Designing a minibinder against a hydrogenase maturation protease

The target was a hydrogenase maturation protease from Pseudomonadota.

Target sequence: MTGRGTLIVGVGNRDRGDDAVGCVVAAALAGRVPAGVACIDHDGEPLGLMACWEGAARVVLVDAVASGAAPGHIVRYDLAREPLPADVAPCSTHAVGLPQAVELARVLGRLPPAIRFIGVEGAAFDAGRGLSPPVGEAAEAVVTEILAGLG

Starting binder: DGDDDDEEARREIQTSLLKIFLDALMIFRRSRRNGEDPSDELRELVTEFKRELEKFRRFRGGDVEIEREILGEMLDALEDMIRQ

Folding the sequences together gives this model.
């Protein structure tokens, strides 16, 4: 992996309903992004995240959120300038969530110089379903937004 | 003996190390606000961290090298918290 590119990380679990939204966005971008951009899935484990974004100039994290807002609502944070609020990150299967992972990376000086978070409010996280309709619509909007920003 | 068992064990050890570090960070930040001396609690956490970190030495793979480096930096940060 080169140390100069943009990395899009779809955070989540493909098998848990709307928790798959980051993975769906990353998959939809694959093959459509310009040279120098990579797209991957990741389960959100903090050490693995820091390992996978090592050397990247820009990172975009896409994940589901469960904050009580309407399903499909999109939140955006510039993590180079502000922490990820703990109340916007979903319950993860990991004991340490994404907000703590980001702050750990910041404390250790391992946060990429440009890093954004795009969160999509989920409706349902039950196993075996694809994205609920409003989350699917939001995923398409996020894909369009990311592509426009890479151009 | 399987690769899956090693992966699960590695993840459990990593989770333990992360929890110890986050507990230490919480204690350090609270003690600074309250003017308290956290040294005894932090020393216990450093001892626990070192014990868990020793279990991590047996793992192999490309990503493991970067993970070891990060974990070493976490230990250095923990020891610096005691010195402040």
């Amino acid at each position: 992996m080169t140390g100069r590119g943009t990395l899009i990380v779809g955070v989540g679990n493909r098998d848990r309903g709307d928790d798959a939204v980051g993975c769906v966005v990353a998959a939809a971008l694959a093959g459509r992004v310009p040279a120098g951009v990579a797209c991957i899935d990741h389960d959100g484990e903090p050490l693995g995240l820091m390992a996978c974004w090592e050397g990247a100039a820009r990172v975009v994290l896409v994940d589901a959120v469960a904050s009580g807002a309407a399903p499909g609502h999109i939140v955006r944070y510039d993590l180079a300038r502000e922490p990820l609020p703990a109340d916007v990150a979903p319950c993860s299967t990991h004991a340490v969530g994404l907000p703590q992972a980001v702050e750990l990376a910041r404390v250790l000086g391992r946060l990429p110089p440009a890093i954004r978070f795009i969160g999509v409010e989920g409706a349902a996280f039950d196993a075996g379903r694809g994205l609920s309709p409003p989350v699917g619509e939001a995923a398409e909007a996020v894909v369009t937004e990311i592509l426009a920003g890479l151009g | 003996d399987g690769d899956d068992d090693d992966e699960e064990a590695r993840r459990e050890i990593q989770t333990s190390l992360l929890k110890i570090f986050l507990d230490a960070l919480m204690i350090f930040r609270r003690s600074r606000r309250n003017g308290e001396d956290p040294s005894d609690e932090l020393r216990e956490l450093v001892t626990e961290f070192k014990r868990e970190l020793e279990k991590f030495r047996r793992f192999r793979g490309g990503d493991v090298e970067i993970e070891r480096e990060i974990l070493g930096e976490m230990l250095d940060a923990l020891e610096d918290m005691i010195r402040q």

All structures and binding effects described here were computed, and only experiments could confirm them.

1. The first candidate introduced Q14L+T15I into the starting binder, which served as the reference. In helix 1, Gln14 had rested against target Leu47, while Thr15 grazed target Ala95. The candidate ranked far worse. No reliable bound structure emerged, leaving the cause unclear.

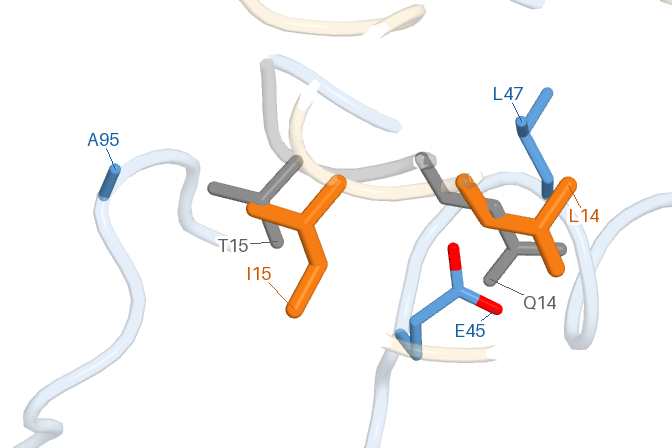
Q14L+T15I near target Glu45, Leu47 and Ala95, with old side chains in gray, new ones in orange and target residues in blue. Dashes in these pictures mark polar contacts in a single prediction; the text counts only contacts that most of the models share.

2. T15W+M74W replaced Thr15, at the edge of target Ala95, and Met74, which lay against target Leu104 and Leu108 from helix 3. Predicted binding was much weaker, and the binder could not be placed with confidence. Two tryptophans may have been too bulky for the available space.

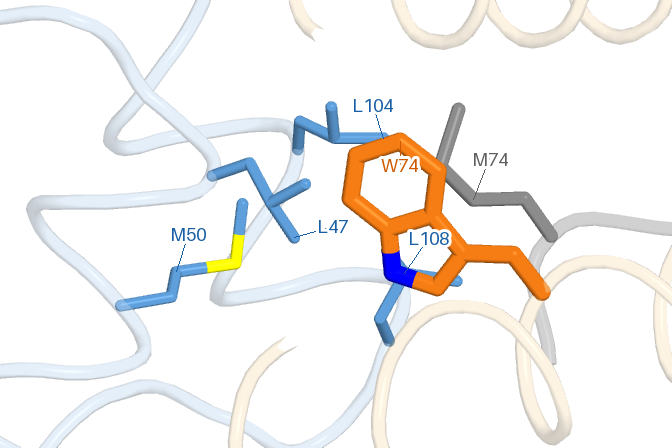
M74W beside target Leu47, Met50, Leu104 and Leu108.

3. L18I+L22N changed two helix 1 leucines: Leu18 had touched target Pro46 and Leu47, and Leu22 target Val96 and Gln100. The pair was predicted to be very harmful. There was no dependable model of the complex, but a polar asparagine may have been a poor substitute for leucine beside a valine.

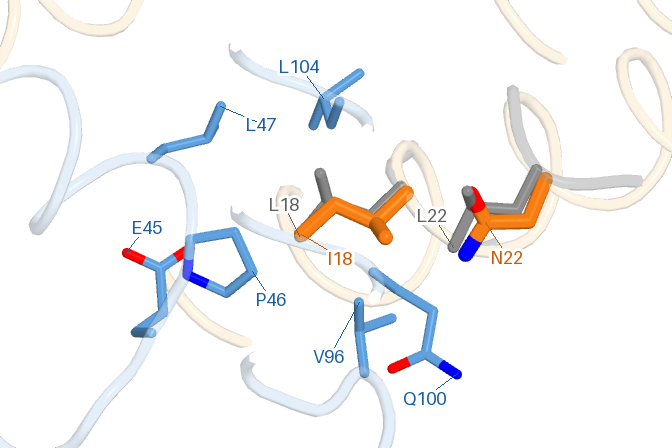
L18I+L22N laid onto the earlier design's pose, near target Pro46, Leu47, Val96 and Gln100.

4. L22N+R29V again replaced the leucine facing target Val96 and Gln100, along with an arginine that brushed target Val107. It ranked far worse. Neither new residue held a contact, although binder Glu67 now met target Leu47. Losing the hydrophobic packing at binder position 22 was the likeliest cost.

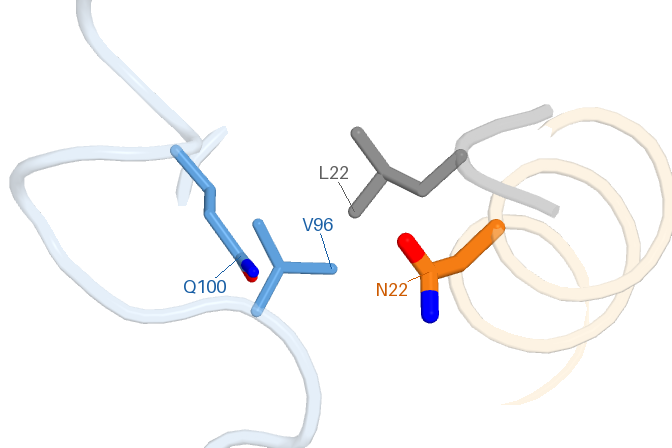
L22N beside target Val96 and Gln100.

5. L18A+E69M shortened the leucine on target Pro46 and Leu47 and removed a glutamate that formed a salt bridge with target Arg110. The candidate was predicted to bind more weakly. Ala18 kept only Pro46, and Met69 scarcely reached Arg110. The lost packing and charge pairing probably outweighed a new contact between binder Phe21 and target Val107.

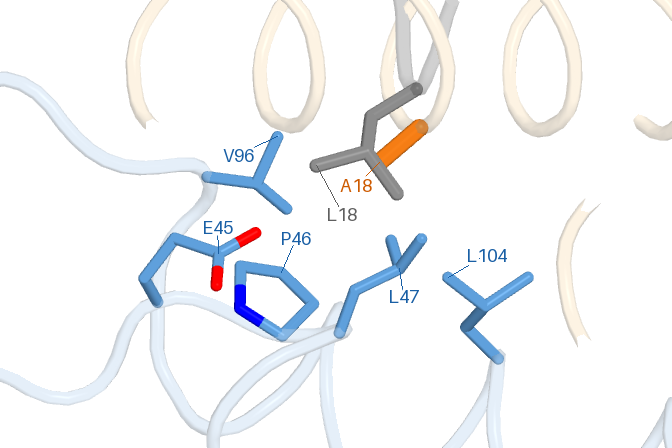
L18A near target Pro46, Leu47 and Val96.

6. E69N+I70L+E73K altered helix 3, where both glutamates had paired with target Arg110 and Ile70 had nestled against target Leu47, Met50 and Arg110. The result ranked far worse. Both salt bridges vanished, Leu70 lost Met50, and Lys73 brought a positive charge close to Arg110. Exchanging attraction for repulsion plausibly cost more than binder Phe21 and Leu25 gained by reaching target Val107.

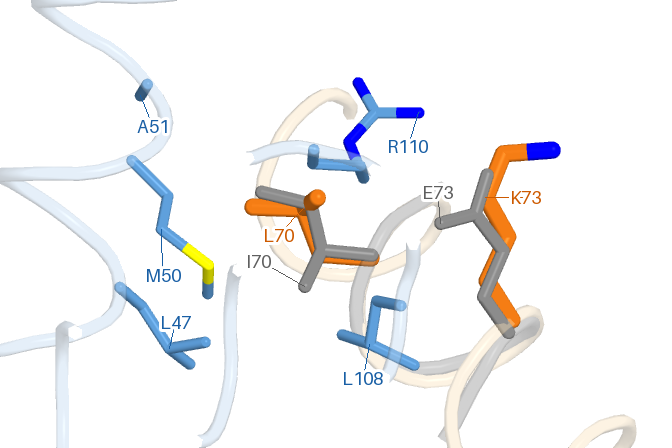
I70L+E73K near target Leu47, Met50 and Arg110.

7. T15N+K19I changed two peripheral residues: Thr15 had skimmed target Ala95, and Lys19 both Ala95 and Val96. This candidate ranked better and became the reference. The new side chains made only light contact, but binder Phe21 gained target Val107 and binder Glu67 gained target Leu47, while binder Arg11 lost its salt bridge to target Asp43. Isoleucine may have suited the nonpolar Val96 better than lysine did, though neither replacement was tested alone.

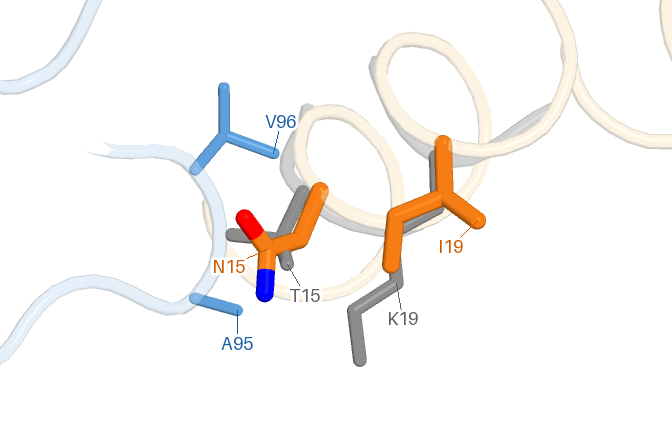
T15N+K19I beside target Ala95 and Val96.

8. Q14A+D23E+I70L replaced Gln14, on target Leu47; Asp23, which had no lasting contact; and Ile70, on target Leu47, Met50 and Arg110. The combination was predicted to be very harmful. Ala14 and Leu70 kept those partners and Glu23 stayed unengaged. Among other shifts, binder Arg11 moved its salt bridge from target Glu45 to Asp43. The contacts did not explain so large a drop.

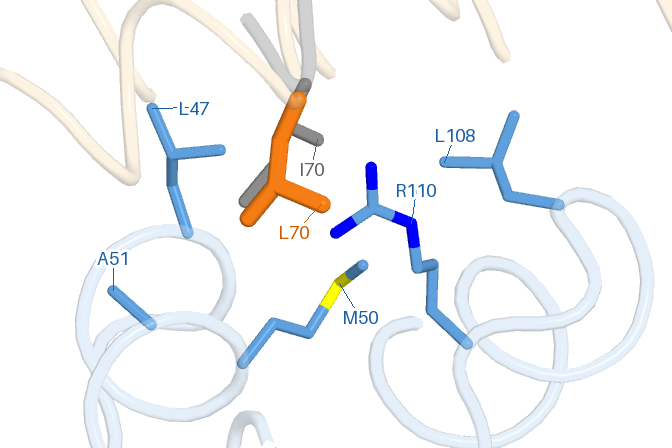
I70L near target Leu47, Met50 and Arg110.

9. F21Y+E67D added a hydroxyl to the ring lying on target Leu104 and Val107, and shortened a glutamate that touched target Leu47 near the like-charged Glu45. Much weaker binding was predicted. Tyr21 lost Val107, while Asp67 retained Leu47. A hydroxyl may have been unwelcome on that hydrophobic patch, and the shorter acid could also have contributed.

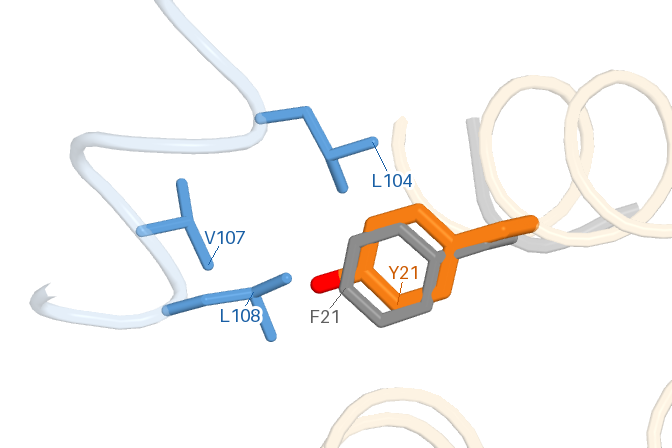
F21Y beside target Leu104, Val107 and Leu108.

10. E67W+L71F enlarged two helix 3 residues that both leaned on target Leu47. The candidate ranked far worse. Both aromatic rings still touched Leu47, but binder Arg11 lost its salt bridge with target Glu45. Crowding around the leucine may have disturbed how the binder sat.

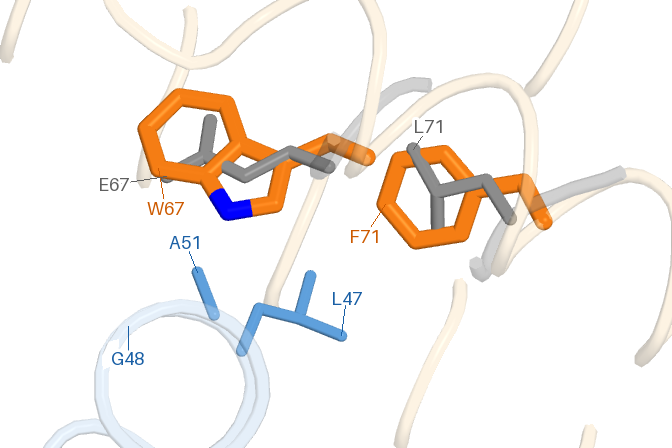
E67W+L71F near target Leu47, Gly48 and Ala51.

11. Q14A+F21P replaced the glutamine on target Leu47 and the phenylalanine on target Leu104 and Val107. Together they were predicted to be harmful. Ala14 kept its partner, whereas Pro21 held only Leu104, which binder Leu18 and Leu22 now also reached. Proline offers less surface and tends to distort helices, and the neighboring leucines perhaps compensated only in part.

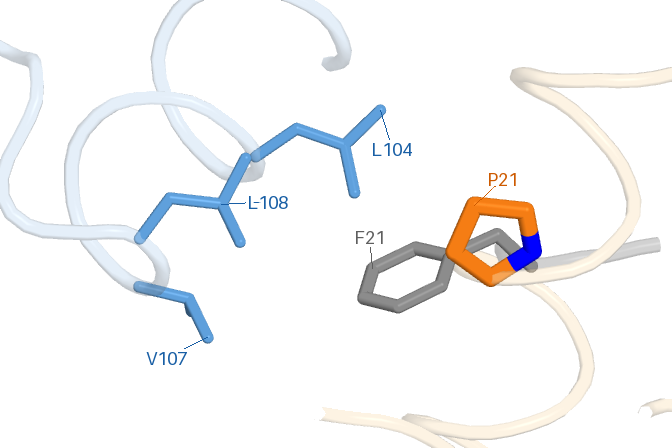
F21P beside target Leu104, Val107 and Leu108.

12. L18F+L22I+E69Y changed Leu18, then on target Pro46, Leu47 and Val96; Leu22, on target Val96 and Gln100; and Glu69, paired with target Arg110. It was predicted to bind far more weakly. Phe18 added target Leu104 and Ile22 kept both partners, but Tyr69 merely rested against Arg110. The missing salt bridge or an oversized Phe18 could have been responsible.

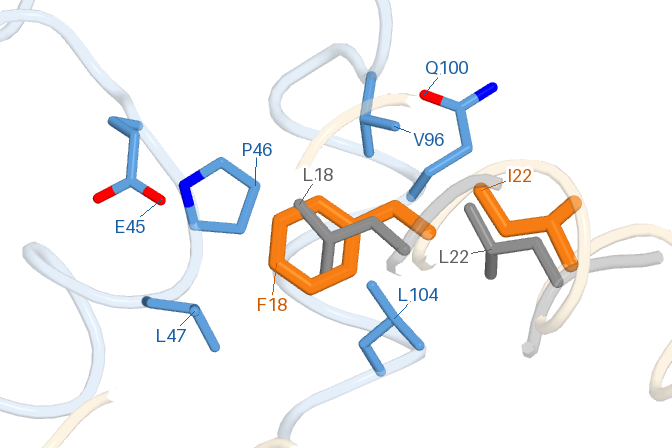
L18F+L22I near target Pro46, Leu47, Val96, Gln100 and Leu104.

13. L18I+F56Y+E67Q replaced Leu18, on target Pro46, Leu47 and Val96; Phe56, in helix 2 without a stable contact; and Glu67, on target Leu47 near Glu45. Tighter binding was predicted, and this became the reference. Ile18 traded Leu47 for target Leu104, Gln67 kept Leu47, and Tyr56 remained off the interface. Binder Arg10 paired with Glu45 as Arg11 switched to target Asp43, although binder Glu7 came near Glu45 and binder Leu22 lost Val96. Removing the negative charge at position 67 may have helped. The outcome also suggested that L22N had been the main liability in candidate 3.

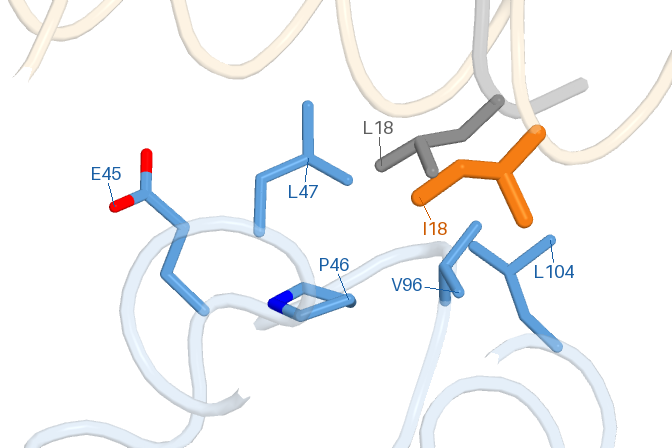
L18I near target Pro46, Leu47, Val96 and Leu104.

14. L22F+E44R changed Leu22, which now touched only target Gln100, and Glu44, a helix 2 residue with no persistent partner on the target. The pair was predicted to be helpful and was carried into the reference. Phe22 spread across target Gln100, Glu103 and Leu104, while binder Arg11 gained target His94 and binder Asp63 gained target Ala51. Since Arg44 stayed out of contact, the broader ring was the likelier cause, though it was not tested separately.

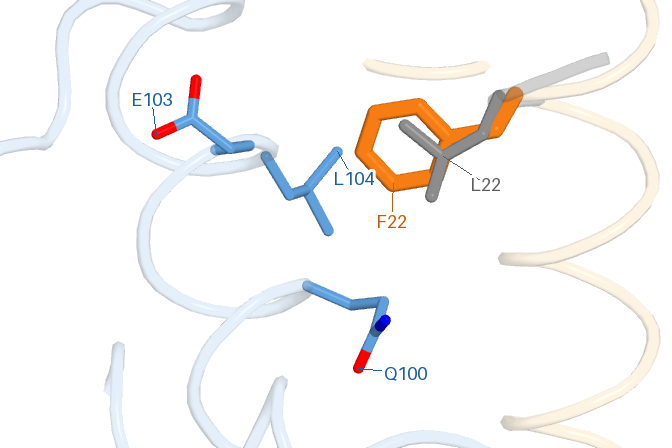
L22F beside target Gln100, Glu103 and Leu104.

15. R11K+F22Y replaced the arginine engaging target Asp43, Glu45 and His94, and the ring on target Gln100, Glu103 and Leu104. This candidate ranked worse. Tyr22 kept its packing and added hydrogen bonds to the backbone of Gln100 and Leu104. Lys11 held both acids but lost His94, including a hydrogen bond. Lysine may have lacked arginine's reach, or burying the hydroxyl may have cost more than its bonds returned.

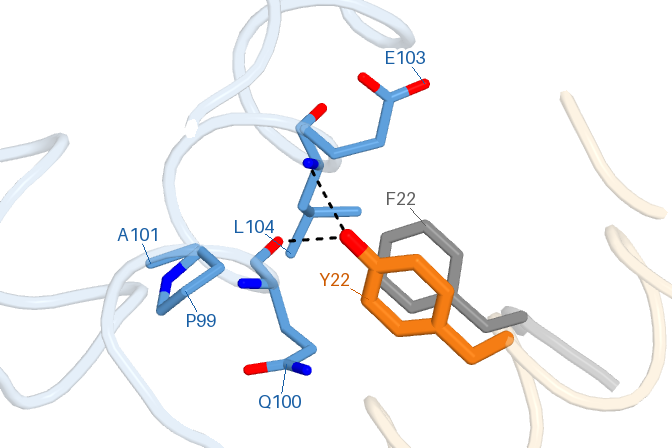
F22Y beside target Gln100, Glu103 and Leu104.

16. F21L+I66V reduced the size of Phe21, on target Leu104 and Val107, and Ile66, on target Ala51. Predicted binding weakened sharply. Val66 kept Ala51, but Leu21 only grazed Leu104, and binder Arg10 and Arg11 lost contacts around target Glu45 and His94. Leucine probably could not cover the patch that the ring had spanned.

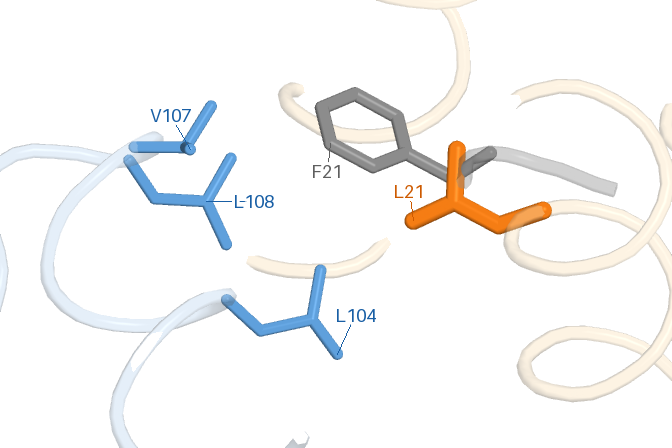
F21L beside target Leu104, Val107 and Leu108.

17. F21M+E73I replaced the same ring on target Leu104 and Val107, together with a glutamate paired with target Arg110. The candidate ranked far worse. Met21 made only glancing contacts, Ile73 lay against target Leu108 with no salt bridge, and binder Ile70 lost Arg110. Looser packing and the lost charge pair may both have mattered.

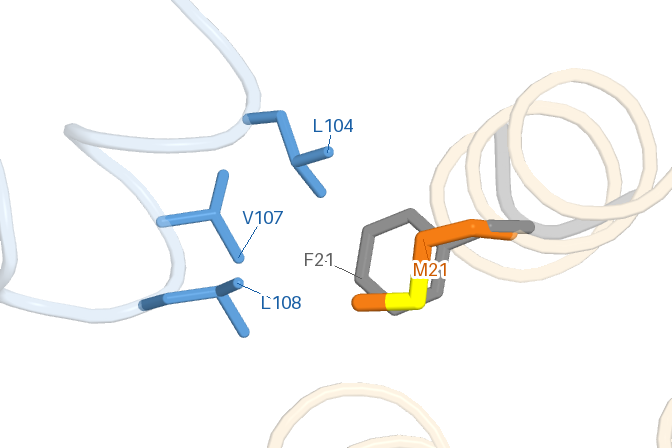
F21M beside target Leu104, Val107 and Leu108.

The best design overall was candidate 14, which carried T15N+L18I+K19I+L22F+E44R+F56Y+E67Q. It ranked far better than the starting binder, and its interface was predicted with confidence.

Final binder: DGDDDDEEARREIQNSLIIIFFDALMIFRRSRRNGEDPSDELRRLVTEFKRELEKYRRFRGGDVEIQREILGEMLDALEDMIRQ

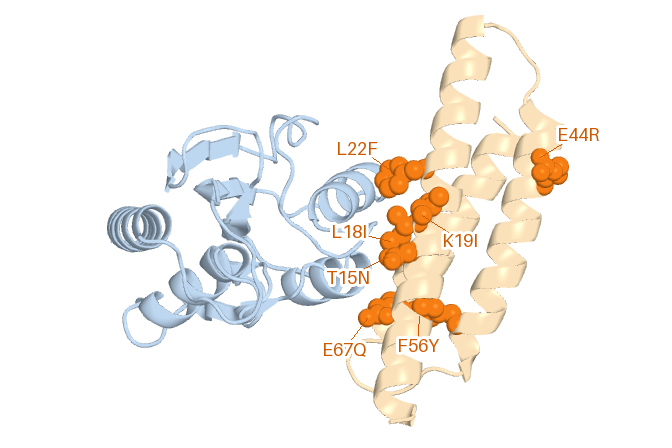
The final complex, with the target in pale blue, the binder in pale orange and side chains that differ from the start as orange spheres.

The predictions favored a binder that covered the target's hydrophobic surface with closely fitted side chains from helices 1 and 3. In helix 1, that meant phenylalanine at position 21 against target Leu104 and Val107, and another at 22 against target Gln100, Glu103 and Leu104. Ile18, Ile19 and Asn15 gathered around target Val96. In helix 3, Ile70, Leu71 and a neutral Gln67 met target Leu47, Ile66 met target Ala51, and Met74 met target Leu104 and Leu108.

Around this core, the predictions favored complementary polar groups: binder Glu69 and Glu73 for target Arg110, and binder Arg10, Arg11 and Gln14 for the region of target Asp43, Glu45 and His94. Because replacements always came in groups, the warnings for individual positions remained inferences. Candidates ranked worse when they gave up Phe21, put a polar group at 22, removed either acid facing Arg110, placed alanine or phenylalanine at 18, or brought large aromatic rings to 67, 71 or 74.